Student: How does a binder hold on to a site crowded with lysines and arginines, where the small loop residues between the charges offer little but backbone and hydroxyl groups? The target is arsenate reductase, and the design is an 88-residue helical minibinder.

Target: MALTFYWYPKCGTCRKAKKWLDEHGIAYEAVHIVENPPSKALLKDFYEKSGLPIKRLFNTSGQKYRELGLKDKIPEMSDEEALELLASDGMLIKRPVLAGDAFAMFGFKEDAYEKLLKK

Starting binder: SLKARMKALKKEIDELEKEIKAFAEEASSEDVEDFKNAIDDLKIAFDELVARGAEAEGAEAEAEELERILKNLQLVHRDLVRDFRRAQ

A model of the two together, with the target as the first chain:
């Protein structure tokens, strides 16, 4: 299973997820989500594989999210517009992102990681 | 002084953490979970600043950044509470 882990190293939640992956011997490629954000095309793929509503791909507690007024704007955006915005600034993306061939998970929930990555 | 700023910052972080903990007992949502994670991240960053000390290079700038993050999270918390009340 080829996994890519998009993270921000200063983010505590990302560190918790990375620690969980490492402790459970899960192989993955780590990518800095701000320095090397996923492209719009990759984000669209992740979005489709996640099964999440588009809002759940956003870092809703972030400064940039609030400064741009996204709580009120996202309901008026097409999916394409939202994906373009997410691709423009990795700080807007809910982190970490763990992506495989058949799934993409946004955020860290230990029970979700366990269900997906352990038998 | 920077020491005074860090002491005030710690007090406000602790207060916000207490408030969200109480609120989370009454309300559950993905936005609340995201907020709790953001508070944990701020606390980790603050603890790291304390460990480096007030005299470390860049400490004042980092404290100012953490203050801005805290102010944002105080507003996020206010909005979460307001939205919950309106949905009742």
């Amino acid at each position: 299973m080829a996994l890519t882990f998009y993270w921000y190293p200063k983010c505590g939640t990302c560190r918790k997820a990375k620690k969980w992956l490492d402790e459970h011997g899960i192989a993955y490629e780590a990518v800095h989500i701000v320095e090397n954000p996923p492209s719009k095309a990759l984000l669209k793929d992740f979005y489709e594989k996640s099964g999440l509503p588009i809002k759940r791909l956003f870092n809703t507690s972030g400064q940039k999210y609030r400064e741009l007024g996204l709580k009120d704007k996202i309901p008026e955006m097409s999916d394409e517009e939202a994906l373009e915005l997410l691709a423009s600034d990795g700080m807007l993306i809910k982190r970490p992102v763990l992506a495989g061939d058949a799934f993409a998970m946004f955020g860290f929930k230990e029970d979700a990681y366990e269900k997906l990555l352990k038998k | 002084s920077l020491k005074a700023r860090m002491k005030a910052l710690k007090k406000e972080i602790d207060e916000l953490e207490k408030e969200i903990k109480a609120f989370a007992e009454e309300a559950s949502s993905e936005d609340v979970e995201d907020f709790k994670n953001a508070i944990d991240d701020l606390k980790i960053a603050f603890d790291e600043l304390v460990a480096r000390g007030a005299e470390a290079e860049g400490a004042e700038a980092e404290a100012e950044e953490l203050e801005r993050i805290l102010k944002n999270l105080q507003l996020v918390h206010r909005d979460l509470v307001r939205d919950f009340r309106r949905a009742q």

Tutor: Every structure and effect we discuss is predicted, and none is measured. The starting binder answers charge with charge. On helix 2, E30 pairs with target K109, D31 with target K55 and R56, D34 with target R56 and K94, D40 with target K16, and E48 with target R15. On helix 3, D79 and D83 pair with target R66 and K71.

Student: Does A24G+V32I+I69E improve the binder's affinity?

Tutor: No, predicted affinity drops sharply, and no reliable pose emerges. Of these positions, only I69 reaches the target, grazing its Q63. Glycine in a helix and a charge replacing a hydrophobic residue may unsettle the fold.

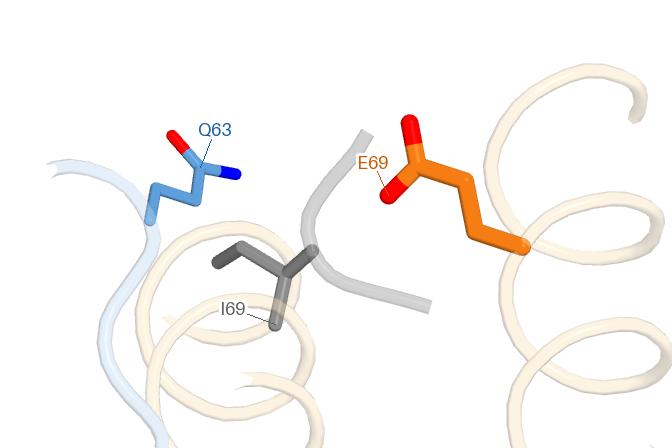
I69E near target Q63, overlaid on the earlier pose, with the old side chain gray, the new orange and target residues blue. Here and below, any dashes link polar atoms that lie close in one sampled model; only those that persist from model to model count as bonds in the text.

Student: Is D41L+V76K+D83E a stronger binder?

Tutor: No, it is predicted to be far weaker, with no convincing placement. Binder D41 rests against target C11 and hydrogen-bonds to the backbone of target G12 and T13. Leucine's side chain cannot make those bonds, and K76 may repel target R66.

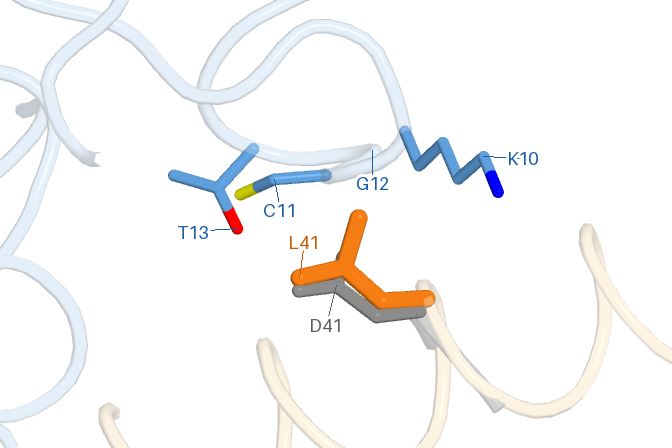
D41L overlaid on the earlier pose, beside target C11, G12 and T13.

Student: Would you call D41S+A63F stronger or weaker?

Tutor: Much weaker in the prediction, with an uncertain pose. Serine shortens D41's reach to the target loop, while phenylalanine adds bulk away from the interface. Either could be responsible.

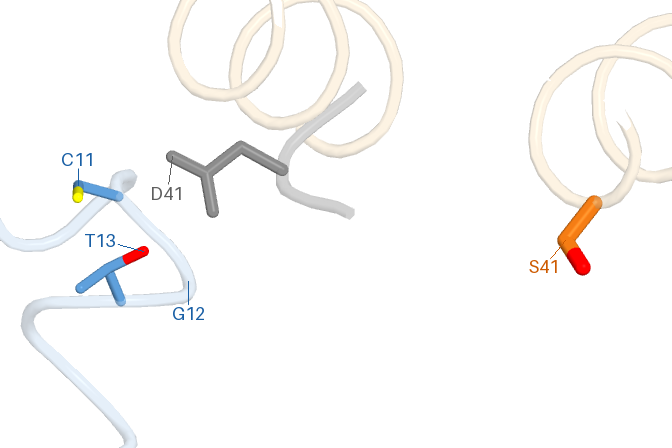
D41S overlaid on the earlier pose, beside target C11, G12 and T13.

Student: Does K3R+A4R do anything to binding at all?

Tutor: Yes, it greatly weakens predicted binding and leaves no dependable pose. Neither helix 1 position steadily touches the target beforehand, so the contacts don't explain this.

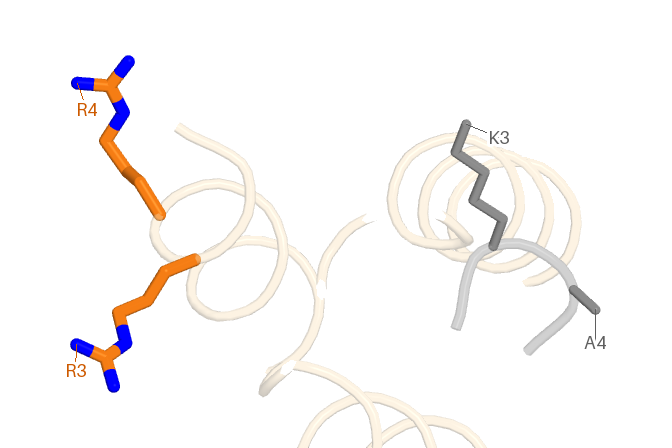
K3R+A4R overlaid on the earlier pose, with no target residue close enough to draw.

Student: Does E26A+F35L+D41S reduce affinity?

Tutor: No, it raises predicted affinity, and all three carry forward. Binder F35 only grazes target S61, whereas L35 makes a backbone hydrogen bond to it. S41 keeps the bond to the target's G12 backbone, and position 26 stays out of contact. D41S now appears in both a loss and a gain, so its companions seem to matter.

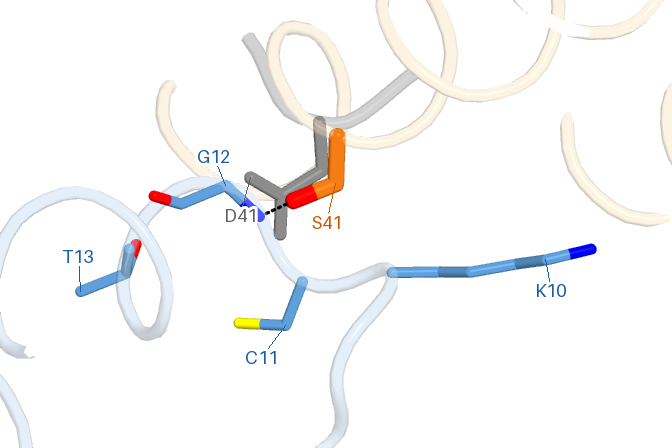
D41S beside target K10, C11, G12 and T13.

Student: How does L35Q+V76I compare with the best design so far?

Tutor: Its predicted affinity falls far short. Q35 keeps the backbone bond to target S61, and I76 sits more closely against target S61 and R66 than valine does. Those contacts don't explain the loss; perhaps position 35 needs a hydrophobic side chain to support the fold.

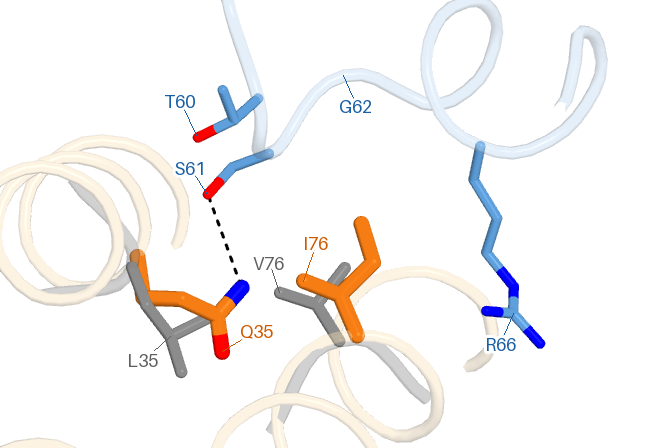
L35Q+V76I with target T60, S61, G62 and R66.

Student: Can you tell me whether D34N+R68I+N72S improves affinity?

Tutor: No, computed affinity drops steeply. N34 hydrogen-bonds to target T60 and K94 but lacks aspartate's salt bridges to target R56 and K94, and binder D31 loses R56 too. S72 gives up the bond to the target's S61 backbone, and I68 makes no steady contact. Neutralizing an acid between two bases plausibly contributes.

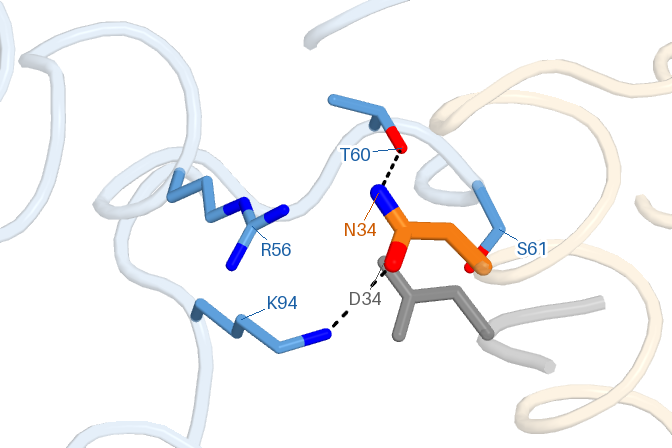
D34N with target R56, T60, S61 and K94.

Student: Is the D31T+L35A+E62L variant a stronger binder?

Tutor: No, it is modelled as much weaker. T31 leans on target T60 instead of bridging target K55 and R56. A35 retains its backbone bond, and position 62 remains out of contact. The lost charge pairs are a likely cost, though alanine may also loosen the binder's packing.

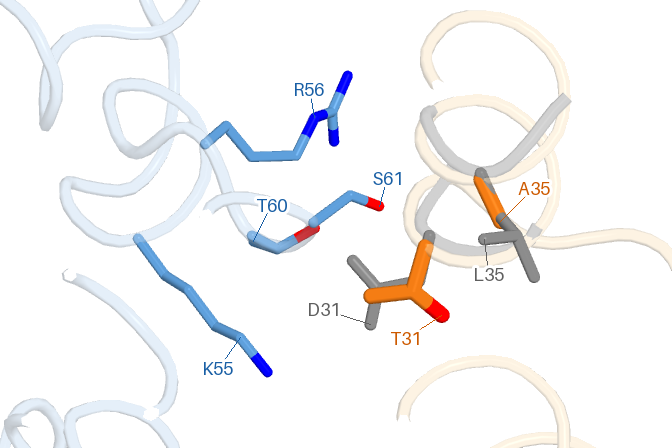
D31T+L35A with target K55, R56, T60 and S61.

Student: If I44M+V76F were made, would the result be stronger or weaker?

Tutor: Stronger, by prediction, and both are kept. I44 lies against target G12, while the longer, flexible methionine also reaches target R15. F76 settles against target S61, which valine merely brushes. Larger nonpolar side chains may fill the space beside these small loop residues, but neither substitution is tested alone.

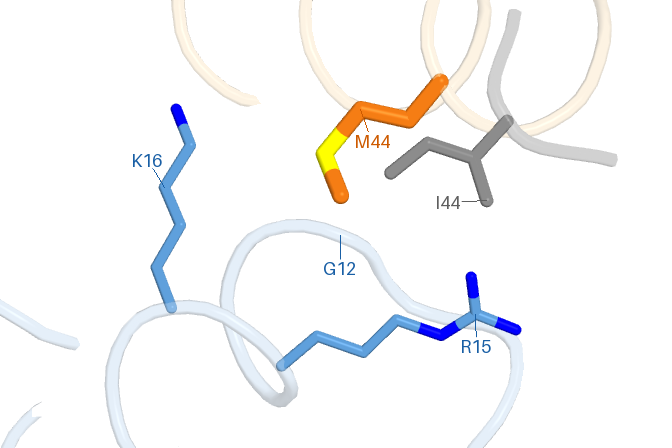
I44M with target G12, R15 and K16.

Student: Does R68Q+F76D+R78Q affect binding at all?

Tutor: Yes, it weakens predicted binding greatly. D76 gains a salt bridge to target R66, Q78 removes a positive charge near that arginine, and position 68 still grazes target Q63. However, both the ring's contact and binder N72's hydrogen bond with target S61 disappear. Better charge matching apparently cannot replace that hold on the loop.

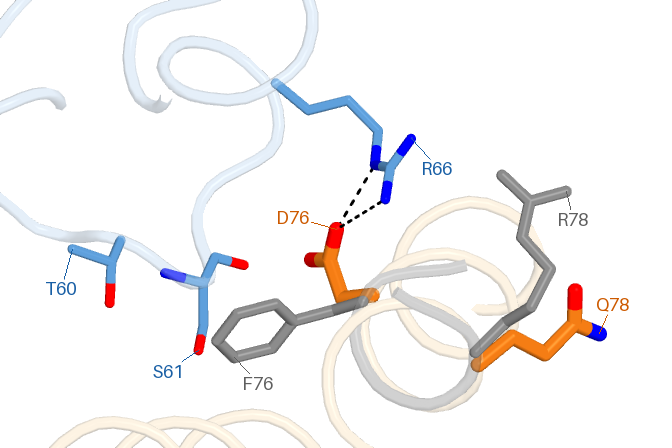
F76D+R78Q with target T60, S61 and R66.

Student: Does E30F+E65N+F76L reduce affinity?

Tutor: Yes, it reduces predicted affinity. F30 still rests on target R56 but loses the salt bridge to target K109. L76 still meets target S61, and position 65 stays clear. The missing charge or the smaller side chain at 76 could account for it.

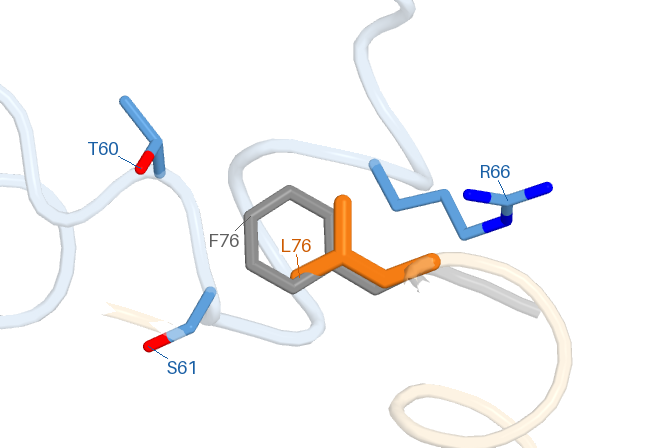
F76L with target T60, S61 and R66.

Student: How does A38S+E48K+R68Q compare with the best design so far?

Tutor: It falls far short in computed affinity. K48 puts a positive charge beside target R15, replacing a salt bridge, and S38 loses a faint contact with target S61. Binder N37 gains a hydrogen bond to target K16, but D31 and D34 lose bridges to target K55 and R56, respectively. The charge reversal may shift helix 2.

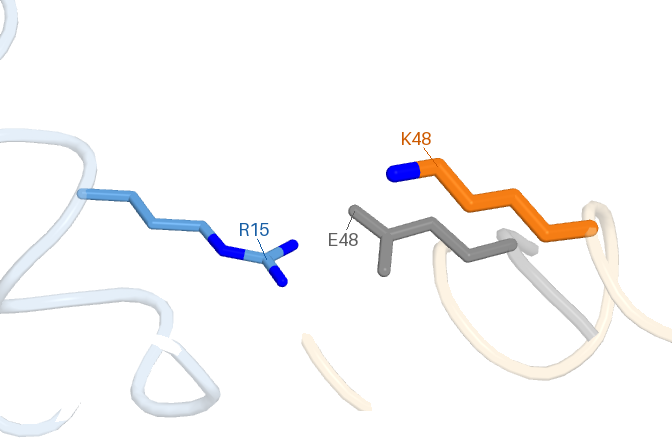
E48K beside target R15.

Student: Does E30Q+D40P+E48L improve affinity?

Tutor: No, expected affinity drops heavily, with no trustworthy pose. The acids that pair with target K109, K16 and R15 are all removed, and proline, lacking a backbone NH, may disrupt helix 2.

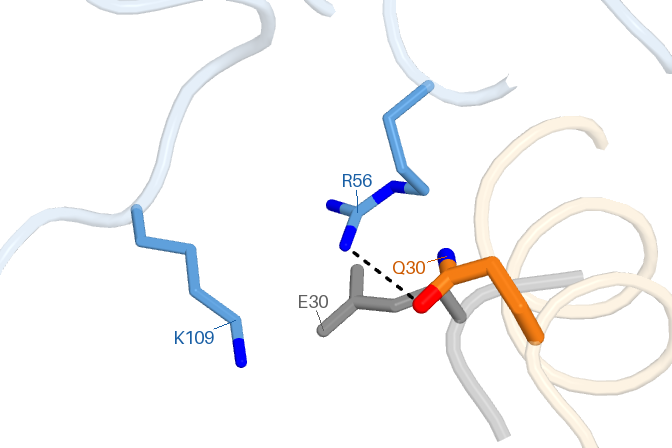
E30Q with target R56 and K109.

Student: Is A38I+N72D+R78N a stronger binder?

Tutor: No, it is predicted to be far weaker. I38 only grazes target S61, and N78 is out of contact. Unlike asparagine, D72 has no side-chain donor, which may explain its lost bond to the target's S61 backbone. Binder D31, D34 and S41 also lose bonds to target K55, T60 and G12, respectively.

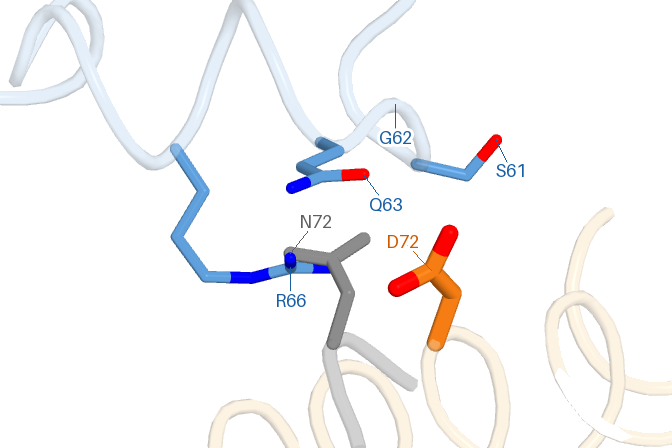
N72D with target S61, G62, Q63 and R66.

Student: Would you call A45R+L80N+F84W stronger or weaker?

Tutor: Stronger in the prediction, so all three carry forward. Where alanine has no steady contact, R45 lies against target K10 despite their like charges. Positions 80 and 84 stay off the target, and binder S41 loses a bond to the target's T13 backbone. New packing or changes within the binder may help, but the contacts don't settle it.

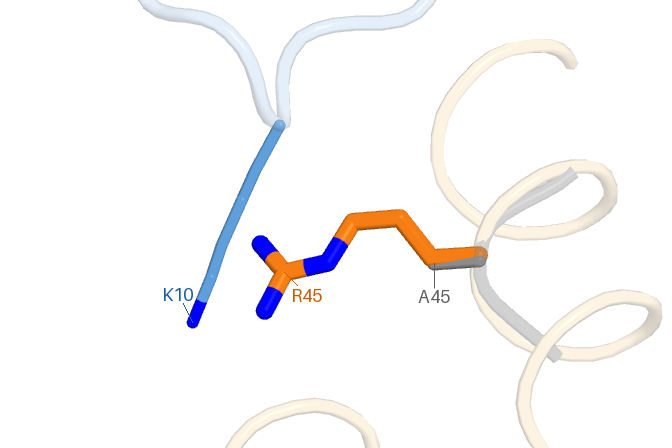
A45R beside target K10.

Student: Does D31Q+S41H+D79Y do anything to binding?

Tutor: Yes, modelled binding weakens severely, and the pose becomes uncertain. The acids that pair with target K55, R56 and R66 are gone, and histidine may be too bulky where serine meets the target's G12 backbone.

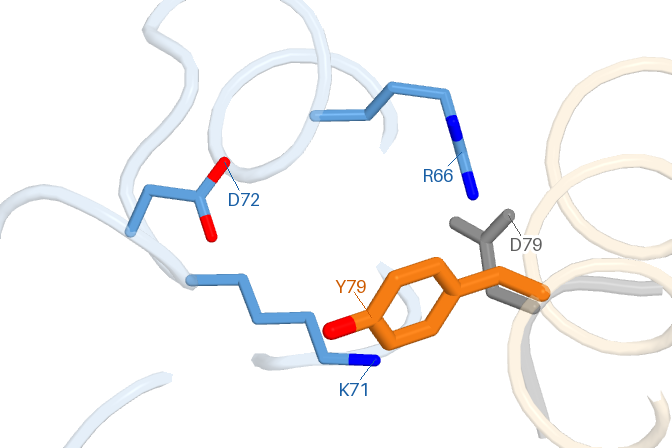
D79Y overlaid on the earlier pose, with target R66, K71 and D72.

Student: Does E30M+E48A+D79F reduce affinity?

Tutor: Yes, predicted affinity falls sharply, with no reliable placement. Beforehand, E30 rests on target R56, while E48 and D79 pair with target R15 and R66. Nonpolar replacements probably leave those positive charges poorly compensated.

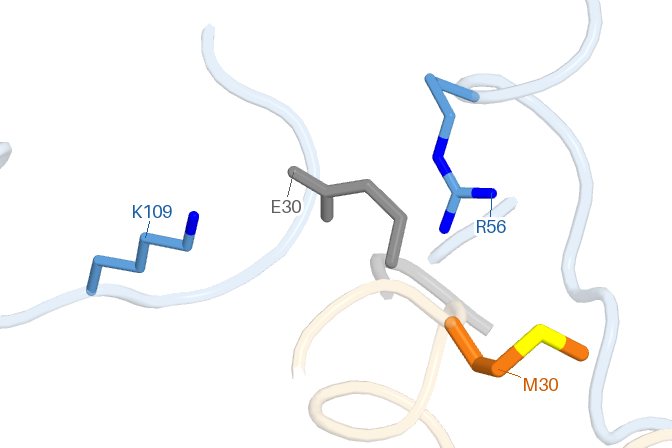
E30M overlaid on the earlier pose, with target R56 and K109.

Student: Which design comes out best overall?

Tutor: The one carrying E26A+F35L+D41S, I44M+V76F and A45R+L80N+F84W. It is predicted to bind far better than the start, with a confidently modelled interface.

Final binder: SLKARMKALKKEIDELEKEIKAFAEAASSEDVEDLKNAIDSLKMRFDELVARGAEAEGAEAEAEELERILKNLQLFHRDNVRDWRRAQ

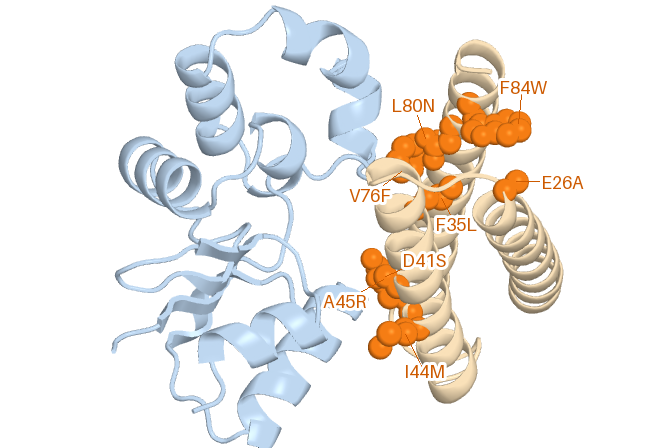
The final complex, with the target pale blue, the binder pale orange and side chains that differ from the start as orange spheres.

Student: What does this target want from a binder?

Tutor: The predictions favor acids spaced to meet its bases: binder D31 and D34 at the target's K55, R56 and K94 cluster, D40 and E48 at target K16 and R15, and D79 and D83 at target R66 and K71. Between these, they favor a close fit to the loops, with a small hydrogen-bonding residue at binder position 41 and methionine at 44 near target G12, and asparagine at 72, phenylalanine at 76 and leucine at 35 near target S61.

Because the substitutions come in groups, these individual preferences are inferences. The predictions argue against removing or reversing the paired acids, putting proline or glycine within the helices, and adding an acid at binder position 72 or 76 at the expense of loop contacts, however positive the target's surface is.